# Side-chain changes in a minibinder designed against a STAS domain-containing protein

The target was a STAS domain-containing protein from Flavobacteriales, represented by a sequence that may cover only one of its domains. The site considered here was made up of helices and loops, with many lysines and arginines among its hydrophobic and polar side chains.

Target sequence: MLIKNKGIKTDTFYIPPFELKIGEIVVLYLFNGQHFYDTEMYLKDIFIGNIKNKNVIVNQKMTFVEHFIEPKLRQIFRPITVGEYLKKKANLKSPYASKIYEIEWINEKTKINTLPGTPRRLLSLYTTLSKTKNIIFDLAGQDYQGAQKIYKIVKEVVNKGGSAILLDCFEDMKNDCTKYIELQYNKI

Starting binder sequence: NEESPSSKLQILIIKILKKIMEEIEEIFKEIGKKTPDEKDRERLIDLYDKIEDEFEDIIEDIRNL

This is the structural model for those sequences.
Amino acid sequence: MLIKNKGIKTDTFYIPPFELKIGEIVVLYLFNGQHFYDTEMYLKDIFIGNIKNKNVIVNQKMTFVEHFIEPKLRQIFRPITVGEYLKKKANLKSPYASKIYEIEWINEKTKINTLPGTPRRLLSLYTTLSKTKNIIFDLAGQDYQGAQKIYKIVKEVVNKGGSAILLDCFEDMKNDCTKYIELQYNKI
Amino acid sequence: NEESPSSKLQILIIKILKKIMEEIEEIFKEIGKKTPDEKDRERLIDLYDKIEDEFEDIIEDIRNL
Repeated sequence: MLIKNKGIKTDTFYIPPFELKIGEIVVLYLFNGQHFYDTEMYLKDIFIGNIKNKNVIVNQKMTFVEHFIEPKLRQIFRPITVGEYLKKKANLKSPYASKIYEIEWINEKTKINTLPGTPRRLLSLYTTLSKTKNIIFDLAGQDYQGAQKIYKIVKEVVNKGGSAILLDCFEDMKNDCTKYIELQYNKI
Repeated sequence: NEESPSSKLQILIIKILKKIMEEIEEIFKEIGKKTPDEKDRERLIDLYDKIEDEFEDIIEDIRNL
């Protein structure tokens, strides 16, 4: 048991109980809308261990697959390259640290600010996977093809002894996960 | 919503440190705009990166208290 949620209750919503075990992918459906991002960030902070909730036991801190935001100083004067990102953030001994280079036009000198949405998310995903197989992620900003590609990679890791939580606002993955948990809005 | 007082203090301190880093970045950006020499700009960026790394280390230490 990596994570046990006995029920997360807030003023506005409730997350029903679930457990996350090795080899499982749990989808938390948060509904699309104006509150998705705030809800996502709150739940993510619980599962990565930044905040504590009395109803959530975190035996394994998850690692969030970041939406990398380049500092403006770097954007203006010296854009960050894929090579610099990997050197700073990845475990370079992992086979995942070089997976981004399977995309033929990407090399260590490629500037991150030139990456389209899916290759940019893949860079963050592979970097995270170079350090851990226990991840929490979203598919925000991805079209259908990009979302399917990212999810397939995560499923392969999970099937090989990893674990994952997907914080989702689409229904595409409902029948392709270990557990599907819907957020419930509280009645007043 | 039932966070301990010490956890709330750690979260607040981390937010303050991140705000300070935002201000430091703005200062370095403005200095960089007034620095025409490429080698001097590279030194400025390297110094900023070192400061950022130090702040990240401090934040991680606070999370492990």

The binder was a 65-residue minibinder with two helices, and it initially could not be placed on the target with confidence. Each step altered the running best, beginning with this design. All structures and binding effects were computed rather than measured.

## 1. R41P

The R41P change was predicted to hurt binding and was discarded. Neither version had a reliable position on the target, so contacts could not explain the result. Binder Arg41 lay in the second helix, where proline, which lacks a backbone amide hydrogen, may have disturbed the fold.

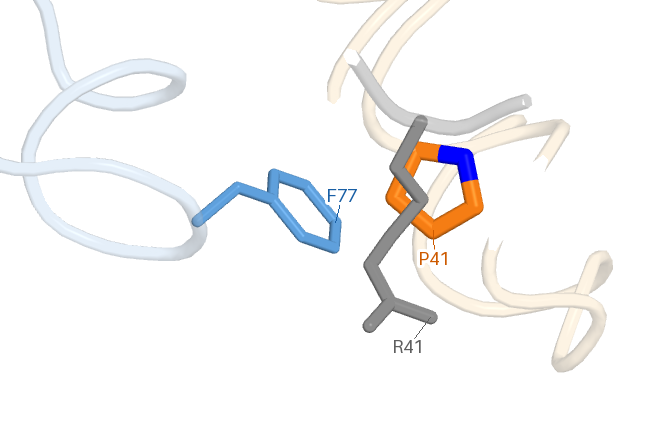
The R41P change near target Phe77, with the old side chain in gray, the new one in orange and the target in blue. Only one of the repeated predictions is pictured each time, with dashes for its possible hydrogen bonds; the text follows the consensus of the predictions, so the two can differ.

## 2. E2D

For binding to the target, E2D was predicted to be neutral, and the starting design stayed in place. The change shortened an acidic side chain in the binder's N-terminal loop while preserving its charge. The binding arrangement was uncertain both before and after.

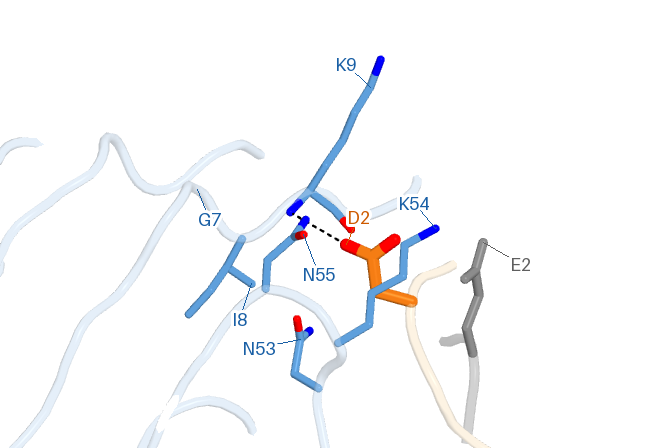
The E2D change with target residues including Lys9, Asn53, Lys54 and Asn55.

## 3. K29V

K29V improved predicted binding and was carried forward. Whereas the design with Lys29 had no dependable placement, Val29 in the binder's first helix rested against target Lys72, Leu73 and Ile76.

Leucine, isoleucine and the hydrocarbon portion of lysine together offer a nonpolar surface. A compact valine probably suited it better than a long, charged lysine did. Removing a positive charge near target Lys72 may also have relieved repulsion, although this step could not separate the two effects.

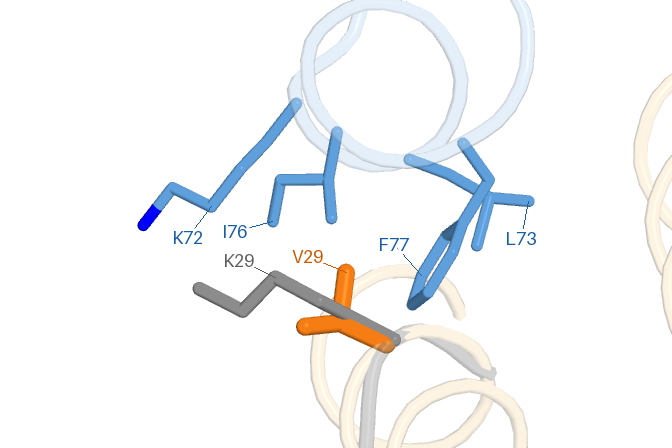
The K29V change beside target Lys72, Leu73, Ile76 and Phe77.

## 4. E3D

In a word, the predicted effect of E3D was neutral, and it was not retained. Glu3 in the binder's N-terminal loop had only grazed target Ile51, and Asp3 was equally peripheral at target Lys52. Exchanging such marginal contacts apparently mattered little.

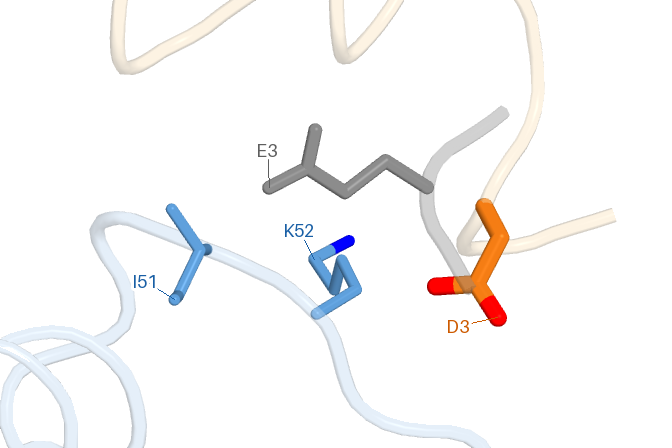
The E3D change near target Ile51 and Lys52.

## 5. E25L and Y48L

Taken together, E25L and Y48L appeared to disfavor binding strongly in the prediction, and both were rejected. Glu25 in the binder's first helix had lain against target Pro71 and Lys72 and formed hydrogen bonds to the backbone of Lys72 and Leu73. Tyr48 in the second helix had also met target Leu73.

With leucine at both positions, the binder could no longer be placed reliably. A leucine side chain cannot form hydrogen bonds, so loss of the backbone attachment was a plausible cause. The aromatic ring at position 48 disappeared at the same time, however, and the damage could not be assigned to either change alone.

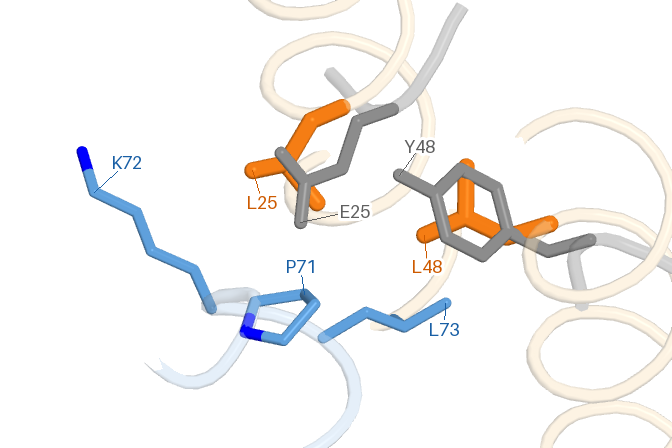
The E25L and Y48L changes around target Pro71, Lys72 and Leu73.

## 6. K33I and E52Q

When K33I and E52Q were evaluated, the binder was predicted to bind about as strongly as the running best, and neither was kept. Position 33 in the first helix only brushed target Phe77, whether it held lysine or isoleucine. In the second helix, Glu52 had formed a salt bridge with target Lys88, whereas uncharged Gln52 made only slight contact with target Pro71. That bridge therefore seemed dispensable, unless the two changes offset each other.

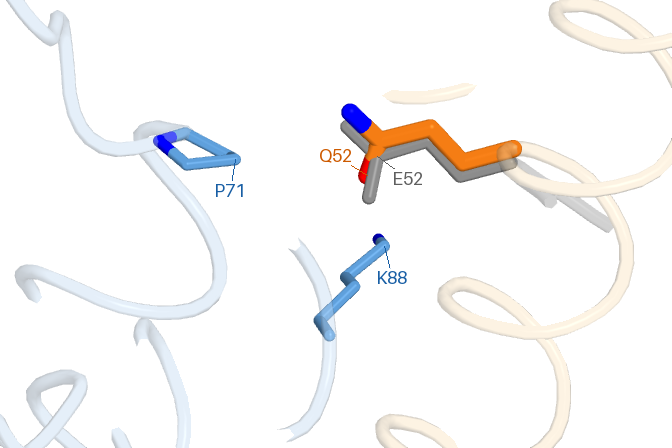
The E52Q change with target Pro71 and Lys88.

## 7. D46I and N64D

The D46I and N64D changes hurt modelled binding and were dropped. Both lay in the binder's second helix. Asp46 had formed a salt bridge with target Arg78, while Ile46 found no lasting partner. Position 64 remained at the fringe of target Lys61 with either side chain. The lost charge pair was the likelier explanation, although D46I was not tested alone.

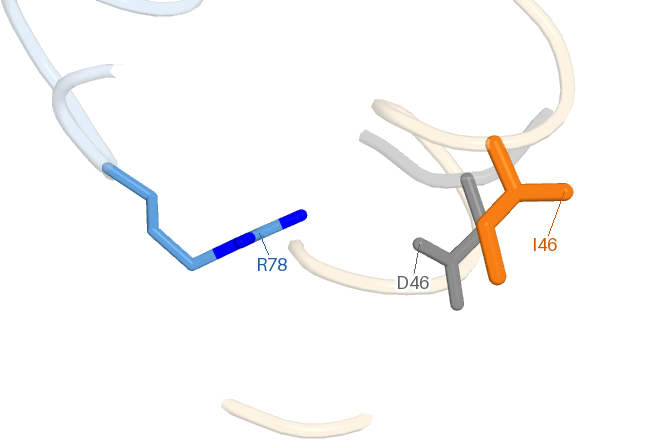
The D46I change near target Arg78.

## 8. E56F

For computed binding to the target, E56F was neutral and was not adopted. Neither Glu56 nor Phe56, in the binder's second helix, kept up a contact with the target. A large hydrophobic ring presumably offered little without a surface to bury itself against.

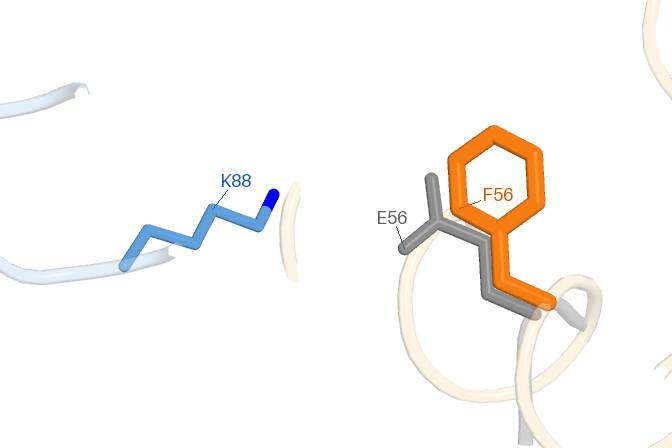
The E56F change shown with target Lys88.

## 9. E2W

E2W had no appreciable effect on predicted binding, so the running best kept its glutamate. Binder Glu2 had rested against target Lys54 and formed a salt bridge with it, while Trp2 merely skimmed target Lys52 and Asn53. Giving up that bridge at no evident cost suggested that it contributed little, as is common for charge pairs on exposed chain ends.

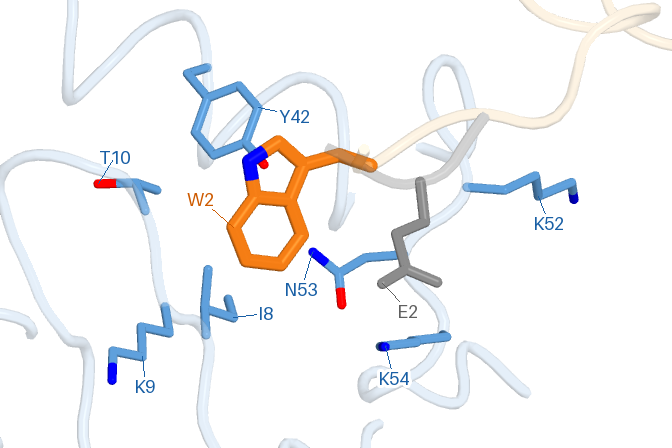
The E2W change with target residues including Tyr42, Lys52, Asn53 and Lys54.

## 10. E3P

Taken on its own, E3P appeared binding-neutral in the model and was set aside. A faint contact between binder Glu3 and target Ile51 gave way to a faint one between Pro3 and target Lys52. Proline was probably tolerated because this loop, unlike the region around binder position 41, had no helix to disrupt.

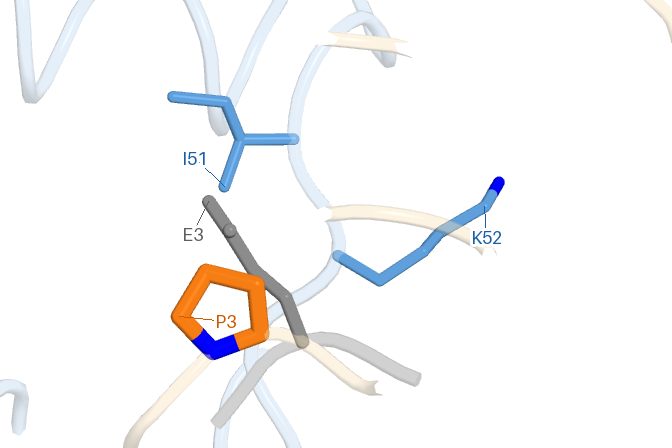
The E3P change near target Ile51 and Lys52.

## 11. E25R

On evaluation, the E25R binder was predicted to bind far more weakly than the running best and was rejected. Binder Glu25 had fitted against target Pro71 and Lys72 and bonded to the backbone of Lys72 and Leu73. With Arg25, the placement of the whole binder became uncertain.

This change isolated the importance of position 25. Target Lys72 and Leu73 lay at the start of a helix, where backbone amide groups are typically free to donate hydrogen bonds. A carboxylate can accept these, whereas arginine is itself a donor and might also have been repelled by Lys72. A need for an acceptor would likewise fit the earlier result with leucine.

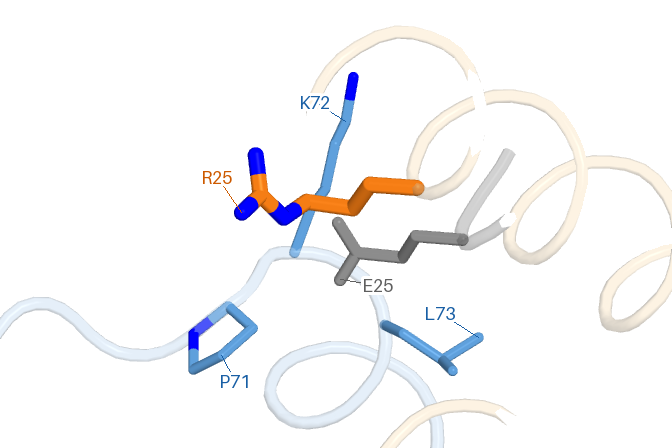
The E25R change beside target Pro71, Lys72 and Leu73.

## 12. E25D

The E25D change greatly helped predicted binding and joined K29V in the running best. Like glutamate, binder Asp25 lay against target Pro71 and Lys72 and formed hydrogen bonds to the backbone of Lys72 and Leu73. The new contacts appeared elsewhere: binder Glu3 met target Tyr42, binder Ser7 met target Ile51, and binder Tyr48 reached target Pro71.

Aspartate carries the same carboxylate on a side chain shorter by one methylene group. It may have capped the target helix with less flexibility while letting the binder settle closer. On that reading, the acidic group supplied the attachment, and the length of the side chain influenced how well the remaining surfaces met.

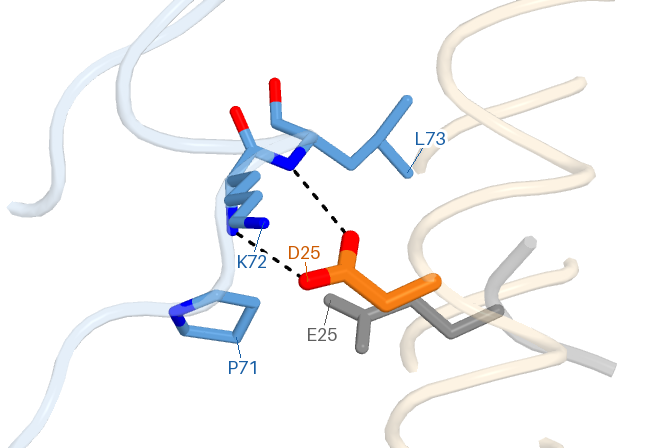
The E25D change beside target Pro71, Lys72 and Leu73.

## 13. Y48F and R63Y

For binding to the target, Y48F and R63Y together were predicted to be beneficial, and both were carried forward. These second-helix positions kept their partners, with Phe48 against target Pro71 and Leu73, and Tyr63 against target Asn50. The gain came even though binder Ser7 left target Ile51, and binder Glu52 and Glu56 lost the salt bridges they then had with target Lys88.

Removing the tyrosine hydroxyl at position 48 may have made the ring a better match for its nonpolar neighbours. At position 63, tyrosine offered a flat face and removed a positive charge near a lysine-rich loop of the target. The contacts did not establish either explanation, and neither change could be credited separately.

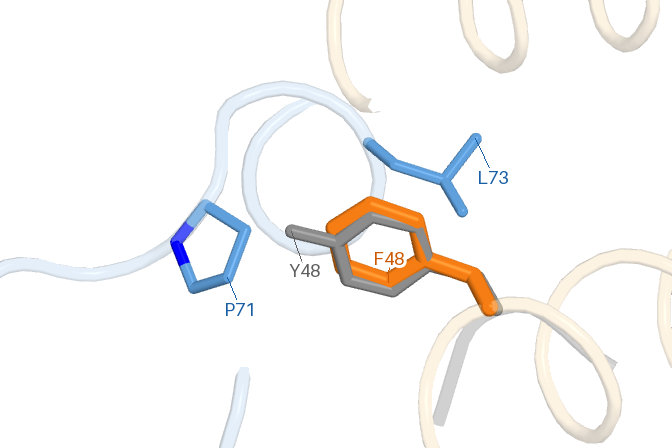
The Y48F change beside target Pro71 and Leu73.

## 14. K33Y

K33Y left predicted binding essentially unchanged and was not kept. Lys33 in the binder's first helix had scarcely reached target Phe77, whereas Tyr33 lay against both Ile76 and Phe77. An aromatic ring was chemically reasonable beside these hydrophobic residues, and the contacts did not explain why the extra packing brought no gain.

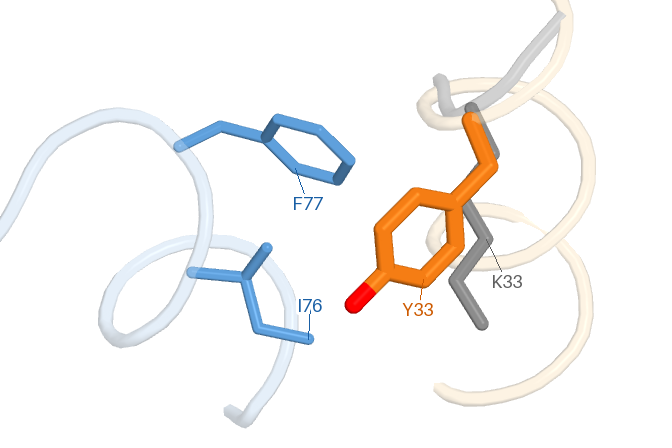
The K33Y change with target Ile76 and Phe77.

## 15. E2D

Summed up in a word, E2D on this running best was predicted to be neutral, and Glu2 was retained. The binder's glutamate had formed a salt bridge with target Lys54. Asp2 leaned against target Asn53 and Lys54 without that bridge, again suggesting that the charge pair was optional.

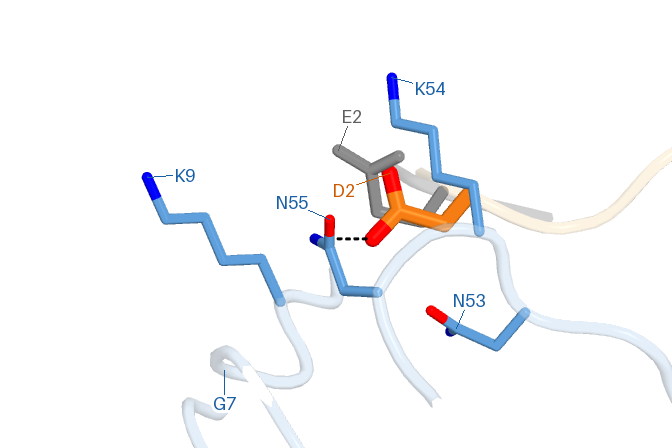
The E2D change with target Gly7, Lys9, Asn53, Lys54 and Asn55.

## 16. E42D

Considered alone, E42D appeared neutral for modelled binding and was not adopted. Glu42 in the binder's second helix had both lain along target Arg78 and formed a salt bridge with it. The shorter Asp42 lost the packing but preserved the bridge, which may have been sufficient. Unlike position 25, this position showed no preference between the two acids.

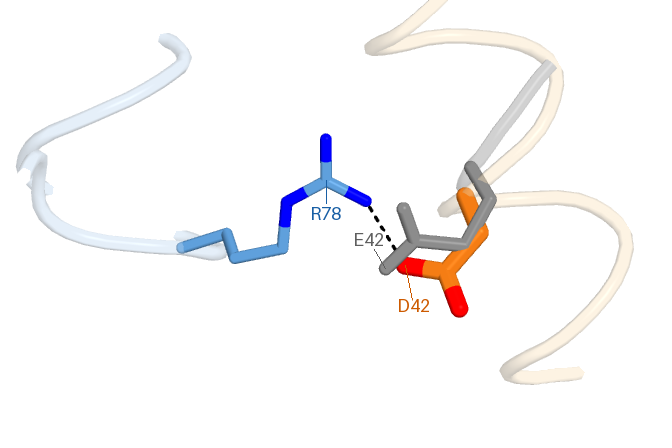
The E42D change near target Arg78.

## 17. E2D and E3I

With E2D and E3I, the binder was expected to bind about as strongly as the running best, which therefore stood. Binder Asp2 kept the packing and salt bridge with target Lys54 and added a hydrogen bond to target Asn55. Binder Ile3 stayed against target Tyr42 but lacked the hydrogen bond that Glu3 had made to it. These differences may have cancelled, although the other changes in this loop suggested that each was simply small.

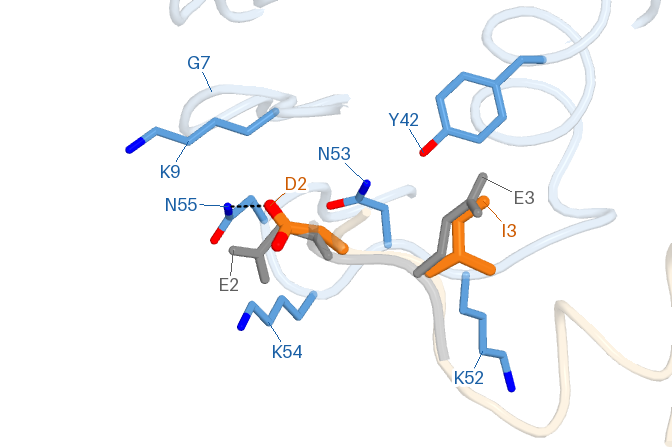
The E2D and E3I changes with target residues including Tyr42, Lys54 and Asn55.

## The resulting design and the target's preferences

The best design overall carried K29V, E25D, Y48F and R63Y. It was predicted to bind far better than the starting design, and its interface was modelled with confidence.

Final binder sequence: NEESPSSKLQILIIKILKKIMEEIDEIFVEIGKKTPDEKDRERLIDLFDKIEDEFEDIIEDIYNL

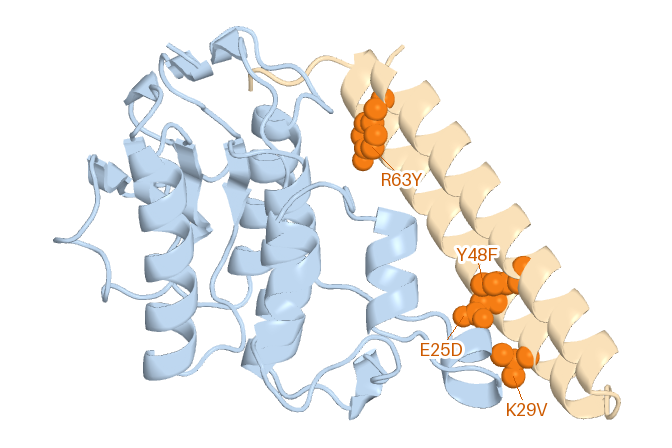
The whole final complex, with the target in pale blue, the binder in pale orange and the side chains that differ from the start as orange spheres.

The predictions favored an interface centred on the target segment from Pro71 to Arg78. The clearest preference was for an acid at binder position 25, with aspartate well ahead of glutamate, bonded to the backbone of target Lys72 and Leu73. Nonpolar side chains surrounded this attachment. Valine was favored over lysine at binder position 29, and binder Phe28, Ile45 and Phe48 joined it around target Leu73. Phe48 was favored as a pair with binder Tyr63, which lay against target Asn50.

Acids on the binder's second helix matched the target's positive charges, with Glu42 and Asp46 at Arg78, Asp49 at Arg74, and Asp53 at Lys88. The predictions supported keeping Asp46, though only through a paired change, and allowed either acid at position 42. Binder positions 28, 45, 49 and 53 were never varied, so their roles rested on the modelled structure alone.

The changes tried at binder positions 2, 3, 33, 52 and 56 offered little, even when they added contacts. The predictions argued against proline at helical position 41, against the isoleucine 46 and aspartate 64 pair, and most strongly against designs that gave up the carboxylate at position 25.